Reading a Binder for Ribosomal Protein bS16, Swap by Swap

The target is bS16, a protein of the small subunit of the bacterial ribosome. The binder is a minibinder of 63 residues, built around two helices joined by a short loop. Every structure and every outcome below comes from computer prediction, not from an experiment, and whether any of these designs really binds is unknown.

Target sequence: MVIIRLARSGAKKNPYYFITVADERRPRDGAFIERLGFFNPTANGQEERLRIDLEKIDEWVSKGAQLSERVSALIKEAKLTPEEFAAKVEAKKAKAAAKKAALAEKLAKEARNCC
Starting design: SNQHNGSSAAAAEAKAALLKRLADRLVDLEEKLEYVDDGEEAEDIRRDIEITKRMIRRVLAAQ

Here is the predicted structure of the unmutated complex.
Amino acid sequence: MVIIRLARSGAKKNPYYFITVADERRPRDGAFIERLGFFNPTANGQEERLRIDLEKIDEWVSKGAQLSERVSALIKEAKLTPEEFAAKVEAKKAKAAAKKAALAEKLAKEARNCC
Amino acid sequence: SNQHNGSSAAAAEAKAALLKRLADRLVDLEEKLEYVDDGEEAEDIRRDIEITKRMIRRVLAAQ
């Protein structure tokens, strides 16, 4: 079975992924049939975060290739307009900020209860 | 007596600030883990998470 998935590259502490077409039975980071793009999760504002050849993805999927869950999510991200992407980034920042505030409050309560 | 309130308040404030920074780091690490597949990288991030949790426990146990 052919699958489109992320294959890790890059430095040990600085992950970088290729979007690859590979035989599902092969190791993730081993041999692959074709490279369709990349995903740099640690990209800063000057680095390109995501590049996907959507036409090639559609061609492989029409031939029966599967998409990994993470690749499916990246395809959705790549199809967003700049306005939609900006809204998604702001929502993610808000969610992260809410999680940080909730955890900080929990720890402050635990600090008082410790005594 | 109130003679040491300034020092005690500063110590409590420093402890709260440290816990805030550790909480923020923990959330950031967990989010980073969501983007990686299983393997060595995921294990490194999980190790950093555990270290951060230990630091939080030590700060909470401190007087």
């Amino acid at each position: 079975m052919v699958i489109i998935r992320l294959a890790r590259s890059g430095a040990k502490k600085n992950p970088y992924y290729f979007i690859t077409v590979a035989d599902e039975r092969r190791p993730r980071d081993g041999a692959f049939i074709e490279r369709l793009g990349f995903f740099n999760p640690t990209a800063n504002g000057q680095e390109e975060r995501l590049r996907i050849d959507l036409e090639k993805i559609d061609e492989w999927v029409s031939k029966g290739a599967q998409l990994s869950e993470r690749v499916s999510a990246l395809i959705k991200e790549a199809k967003l307009t700049p306005e939609e992407f900006a809204a998604k980034v702001e929502a993610k920042k808000a969610k992260a900020a809410a999680k940080k505030a909730a955890l900080a409050e929990k720890l402050a309560k635990e600090a008082r209860n410790c005594c | 007596s109130n003679q040491h309130n300034g020092s005690s308040a500063a110590a409590a404030e420093a402890k709260a600030a440290l816990l805030k920074r550790l909480a923020d780091r923990l959330v950031d690490l967990e989010e980073k883990l969501e983007y990686v597949d299983d393997g060595e990288e995921a294990e490194d991030i999980r190790r950093d998470i555990e270290i951060t949790k230990r630091m939080i426990r030590r700060v909470l146990a401190a007087q």

The modelled binder lies against two kinds of surface. Along helix 1, A23 and L26 pack on L103 of the target, V27 packs on the target's K99 and K100, D24 packs on K100, and D28 forms a salt bridge with K100. K15 reaches A111, and E31 rests on K92. From helix 2, I56 packs on the target's L107, and L60 on E110 and A111. This half of the interface is largely greasy, with lysines along its edge.

The other half surrounds the binder's loop, where the target offers strands and loops rich in arginine. Binder Y35 packs on F39 and K92 and hydrogen-bonds to K92. D37 packs on R70, and the backbone of D38 hydrogen-bonds to R28. At the start of helix 2, E40 pairs with K12, while E41 pairs with R8 and hydrogen-bonds to Y17. Each mutant below is compared with the parent, the best design so far, and its swaps are kept only if it is predicted to do better.

The first mutant swaps Y to E at position 35, at the end of helix 1. Against the target, it is predicted to perform better than the parent. The tyrosine packs on F39 and K92 and hydrogen-bonds to K92; the glutamate replaces all of this with a salt bridge to K92. A likely reason is charge: an acid suits a lysine better than a neutral ring does. E35 is carried forward.

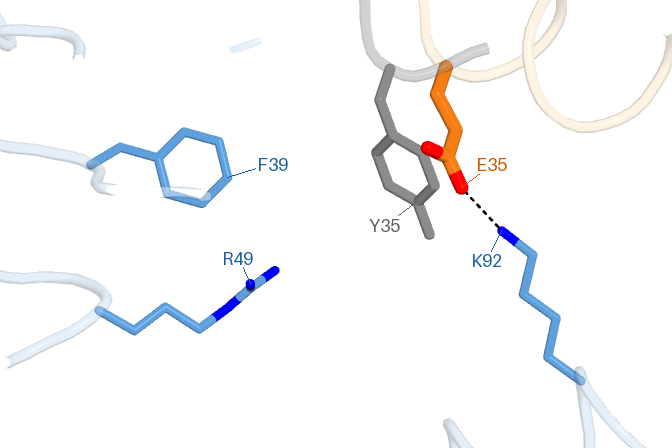
Y to E at position 35, with the old side chain gray, the new one orange, and target residues F39, R49 and K92 blue. In every panel, a dashed line is a polar contact in that particular model; only those that persist from model to model count as bonds in the text.

The next mutant carries three swaps in helix 1: K to H at position 15, K to L at position 20, and E to K at position 35. In this model, they appear to leave the binder far worse at binding the target. In the parent, K15 packs on A111, K20 on A104, and E35 pairs with K92. The mutant has no reliably predicted pose, so its new contacts cannot be read. Placing a lysine opposite K92 would set like charges against each other, which may contribute, but the three swaps cannot be separated. The parent stays.

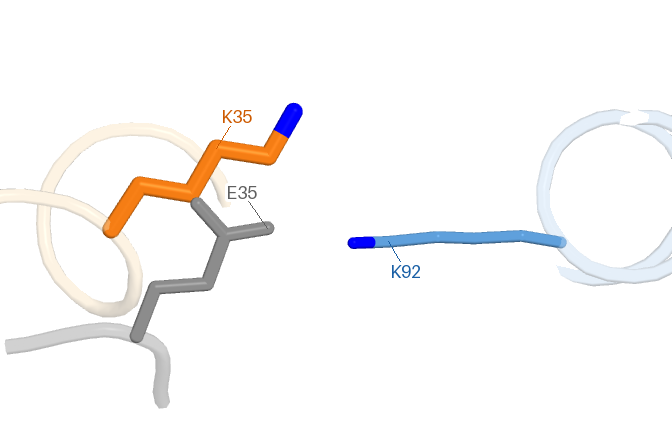
E to K at position 35, shown with target residue K92.

Now a single swap, L to E at position 60, near the end of helix 2. Predicted effect on affinity: strongly detrimental. The leucine packs on E110 and A111 of the target. With glutamate the model no longer settles on a trustworthy placement. Presumably an acid is a poor neighbor for E110, and it also gives up the greasy surface that leucine offers A111. The parent is unchanged.

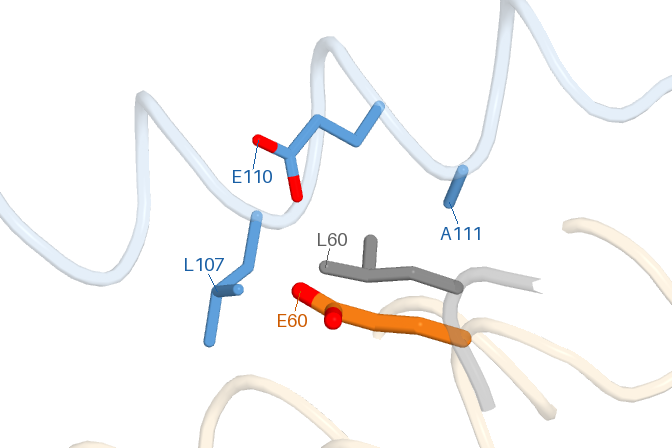
L to E at position 60, shown with target residues L107, E110 and A111.

The next swap is A to I at position 23, in the middle of helix 1. With isoleucine in place, the binder is predicted to underperform the parent by a wide margin. The alanine packs closely on L103 and A104 of the target, and the mutant's pose is too uncertain to show what replaces that contact. Both residues are greasy, so polarity is not the issue; size may be, since isoleucine is much bulkier where the helices meet. The alanine remains.

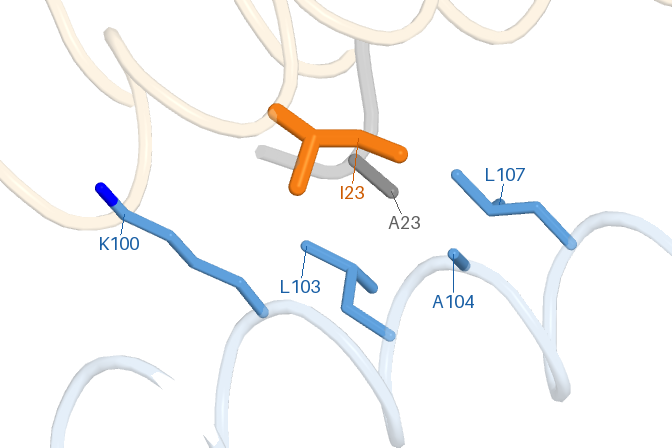
A to I at position 23, shown with target residues K100, L103, A104 and L107.

At position 56 in helix 2, I is swapped to M. The modelled complex suggests that this loosens binding compared with the parent. The isoleucine packs on L107 of the target, and no dependable pose is predicted for the methionine. Both side chains are hydrophobic, so the loss may reflect shape, methionine being longer and more flexible. The isoleucine stays.

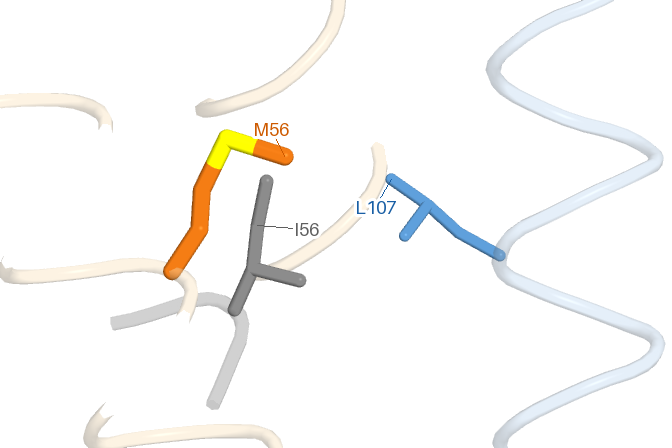
I to M at position 56, shown with target residue L107.

The next mutant swaps E to D at position 41, at the start of helix 2. Against the target, it is predicted to perform far better than the parent. Since the swap at position 35, E41 has had no steady contact with the target. The aspartate forms a salt bridge with R8, packs on P15 and hydrogen-bonds to Y17. Nearby, E35 gains a salt bridge with R49, V36 packs on P15, and the backbone of D37 hydrogen-bonds to Y17; K15 loses A111 and D37 loses its packing on R70. The charge is the same, so the shorter side chain probably suits this spot better. D41 joins the parent.

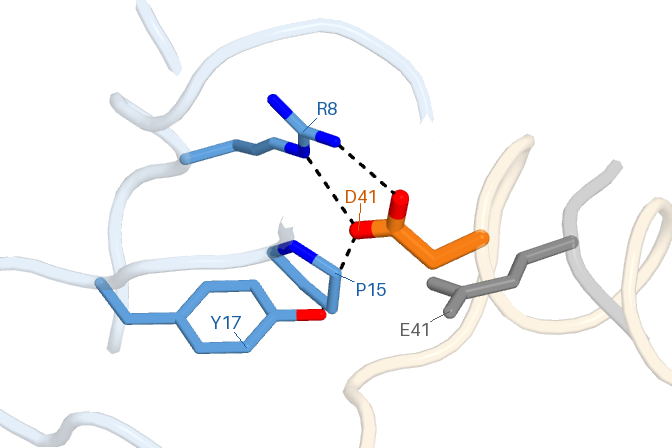
E to D at position 41, shown with target residues R8, P15 and Y17.

In helix 1, D is swapped to Y at position 28. In this model, the swap appears to leave the binder far worse at binding the target. The aspartate pairs with K100, whereas the tyrosine finds no steady partner. Around the loop, D37 loses its salt bridge with R28 and D38 its backbone hydrogen bond to the same arginine, while D37 packs on R70 again. The simplest inference is that K100 wants a negative charge, which tyrosine lacks. D28 stays.

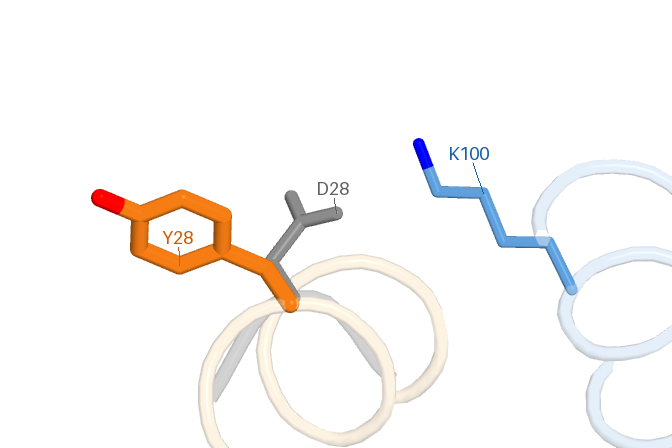
D to Y at position 28, shown with target residue K100.

The next swap is V to T at position 59 in helix 2. Predicted effect on affinity: none to speak of. Neither the valine nor the threonine has a steady contact with the target, which fits the flat result. The swap is not carried forward.

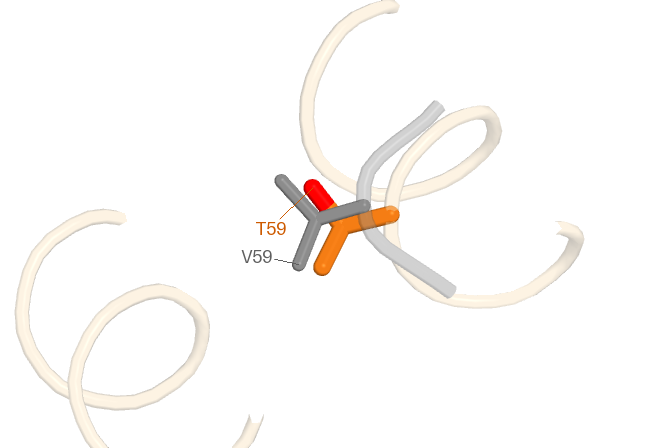
V to T at position 59, where no target residue is close enough to be drawn.

Three helix 1 swaps come together next: K to Y at position 15, L to K at position 19, and E to R at position 31. With them in place, the binder is predicted to fall far short of the parent. L19 packs on L107 of the target, while K15 has only a marginal contact with A111, and E31 equally slight ones with K92 and A96. The mutant has no confidently modelled pose. Two of the swaps add positive charge beside a lysine-rich helix, a plausible problem, though no single swap can be blamed. The parent holds.

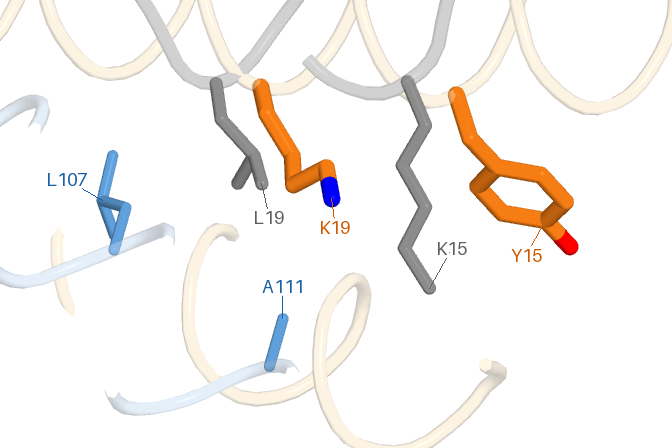
K to Y at position 15 and L to K at position 19, shown with target residues L107 and A111.

In the loop, D is swapped to M at position 37. The modelled complex suggests looser binding than the parent's. The aspartate packs on Y17, forms a salt bridge with R28, and hydrogen-bonds to Y17 through its backbone. The methionine keeps that backbone bond and packs on L6, Y17 and R70, but cannot pair with R28. D38 takes up that salt bridge, giving up its own backbone hydrogen bond to R28, and V36 leaves P15. More packing seems not to repay the lost charge. D37 stays.

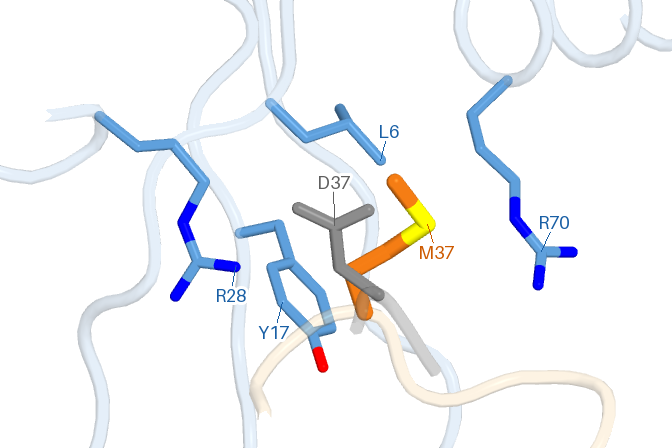
D to M at position 37, shown with target residues L6, Y17, R28 and R70.

Position 41 is tried again, this time D to Y. Against the target, this mutant is predicted to perform worse than the parent. The aspartate's salt bridge with R8 and hydrogen bond to Y17 disappear, and the tyrosine packs instead on K13, P15 and T42. D38 picks up a salt bridge with R8, but D37 loses its contacts with Y17 and R28. An aromatic ring can cover this surface, yet it brings no charge to meet the arginines, which probably matters more. D41 remains.

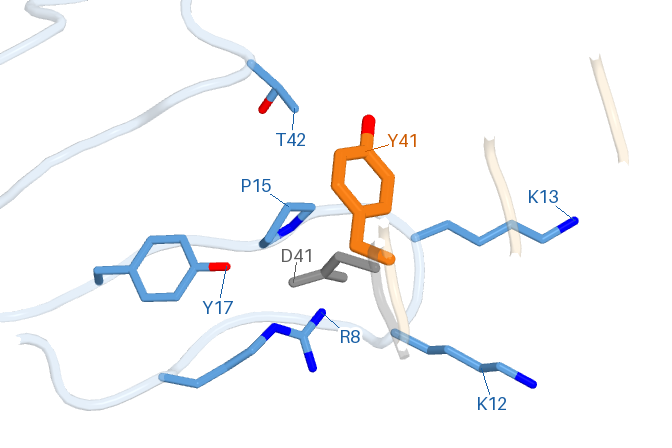
D to Y at position 41, shown with target residues R8, K12, K13, P15, Y17 and T42.

The next swap is L to M at position 19 in helix 1. In this model, it appears to leave the binder worse at binding the target. Both side chains pack on L107, and no other contact changes, so the contacts do not explain the loss. The leucine stays.

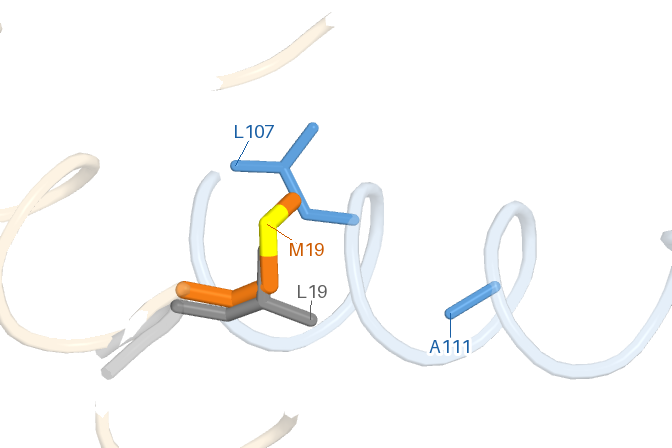
L to M at position 19, shown with target residues L107 and A111.

Another triple follows: D to F at position 28, D to W at position 41, and I to V at position 56. Predicted effect on affinity: strongly detrimental. In the parent these residues pair with K100, engage R8, P15 and Y17, and pack on L107, respectively. No credible pose emerges for the mutant. Two acids facing basic residues are lost at once, a reasonable suspect, but the share of each swap is unknown. The parent is kept.

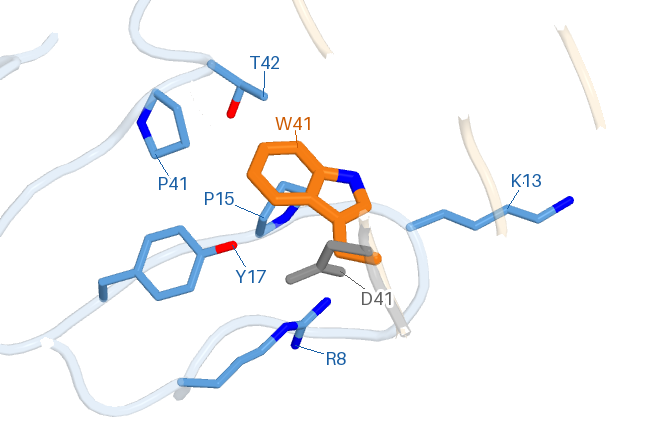
D to W at position 41, laid onto the earlier design's pose and shown with target residues R8, K13, P15, Y17, P41 and T42.

The next mutant combines L to M at position 19, D to M at position 24, and E to Q at position 31, all in helix 1. With these swaps, the binder is predicted to underperform the parent badly. Yet M19 packs on L107 and A111, M24 still packs on K100, and Q31 keeps the slight contacts of E31. A16, K20 and A23 gain packing on the target's helix, while L26 loses L103. The tally of contacts does not account for so large a drop. Removing two acids near lysines may be part of it. None of the swaps is kept.

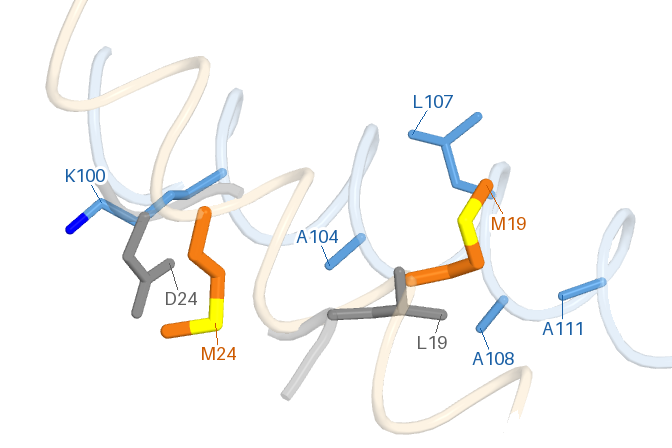
L to M at position 19 and D to M at position 24, shown with target residues K100, A104, L107, A108 and A111.

The next three swaps are A to L at position 16 and K to L at position 32, both in helix 1, and D to P at position 38 in the loop. The modelled complex suggests that together they tighten binding compared with the parent. A16 and K32 had no steady contact; L16 now packs on A108, and L32 on P15 and P41. P38 gives up the backbone hydrogen bond that D38 made to R28. Elsewhere, E35 packs on F39, and D41 gains Y17 packing and a salt bridge with R28 but loses P15. The added greasy surface is a likely benefit, though the swaps were never tested apart. All three are carried forward.

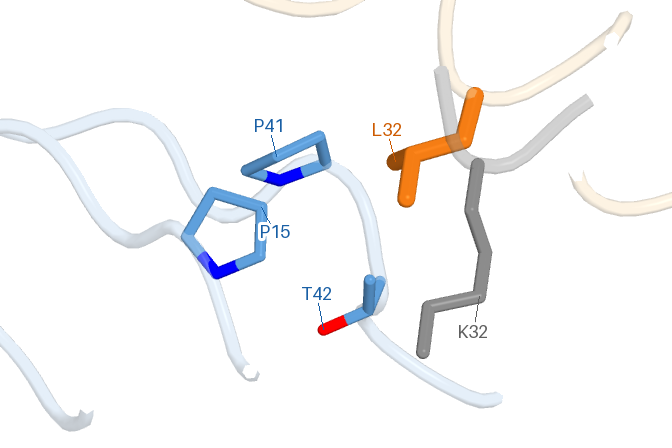
K to L at position 32, shown with target residues P15, P41 and T42.

At position 18 in helix 1, L is swapped to M. Against the target, this mutant is predicted to perform on par with the parent. Neither side chain has a steady contact with the target, so little change is unsurprising. The parent keeps its leucine.

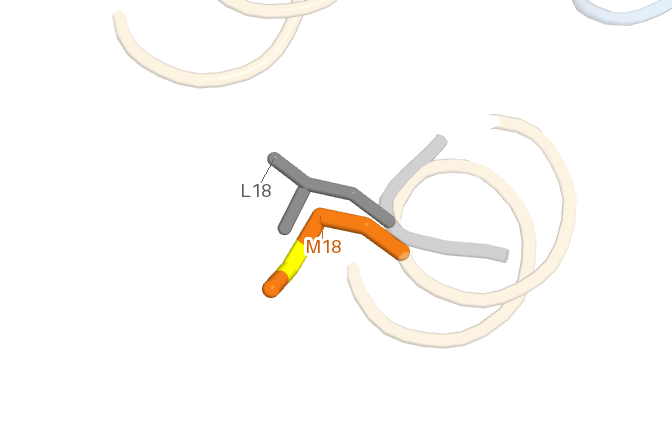
L to M at position 18, where no target residue is close enough to be drawn.

In helix 2, I is swapped to M at position 51. In this model, the binder appears no better or worse at binding the target. This position also lacks a steady target contact before and after, and one greasy residue replaces another. The isoleucine stays.

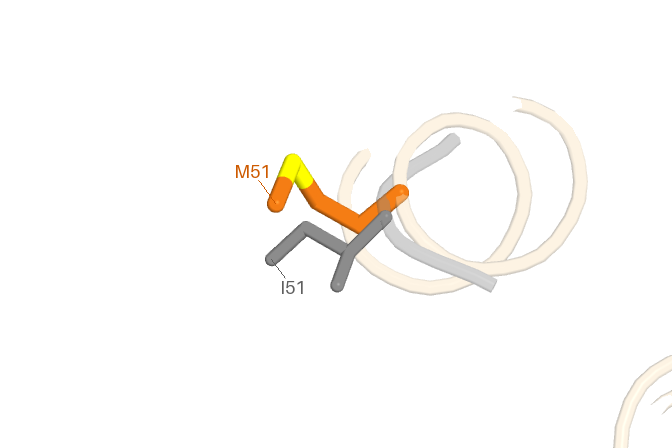
I to M at position 51, where no target residue is close enough to be drawn.

The next swap is V to A at position 36, in the loop. Predicted effect on affinity: strongly detrimental. The valine packs on P15 of the target; the alanine loses that contact, and its backbone hydrogen-bonds to R70 instead. E35 loses its salt bridge with R70, D37 its packing on L6, and D41 its packing on Y17. Alanine is probably too small to fill the space beside P15. The valine stays.

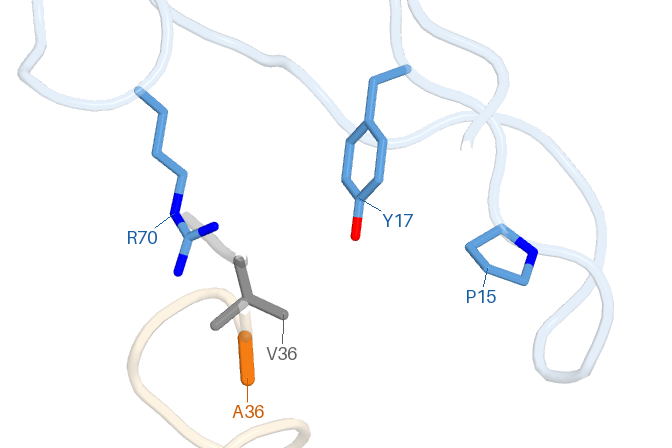
V to A at position 36, shown with target residues P15, Y17 and R70.

That completes the series. The best design is the parent from the triple swap at positions 16, 32 and 38, which also carries E35 and D41. It is predicted to bind far better than the starting design, with a confidently modelled interface.

Final design: SNQHNGSSAAAAEAKLALLKRLADRLVDLEELLEEVDPGEDAEDIRRDIEITKRMIRRVLAAQ

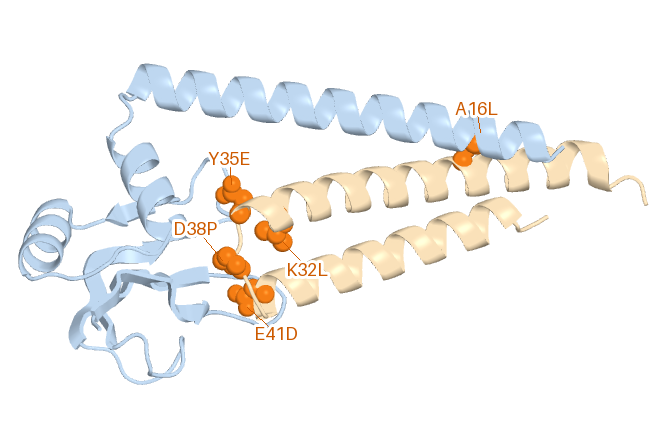
The whole final complex, with the target pale blue, the binder pale orange, and the side chains that differ from the start shown as orange spheres.

The predictions favor a binder that treats this target as two surfaces. Against the target's helices, around L103, L107, A108 and A111, it wants greasy side chains of the right size. Leucine at 19, isoleucine at 56 and leucine at 60 are each predicted to beat the single replacement tried, and alanine at 23 should stay small. Leucine at 16 looks useful, but it was tested only alongside other swaps. An acid at 28 suits K100; one at 24 may help too, on weaker evidence.

Around the target's arginines and Y17, the predictions favor acids: glutamate at 35 for R49, R70 and K92, and aspartate at 37 and 41 for R28, R8 and Y17. Length matters as well as charge, since aspartate at 41 is predicted to do much better than glutamate. Valine at 36 fills the space beside P15, and leucine at 32 probably adds to that patch. Whether proline at 38 helps is unresolved.

What to avoid follows from the same pattern: an acid beside E110, bulk at position 23, and neutral side chains in place of the acids at 28, 37 and 41. Added positive charge facing the target's lysines and arginines is also suspect, though it was only tried in combination. Positions 18, 51 and 59 have no steady contact with the target, and the conservative swaps tried there are predicted to change little.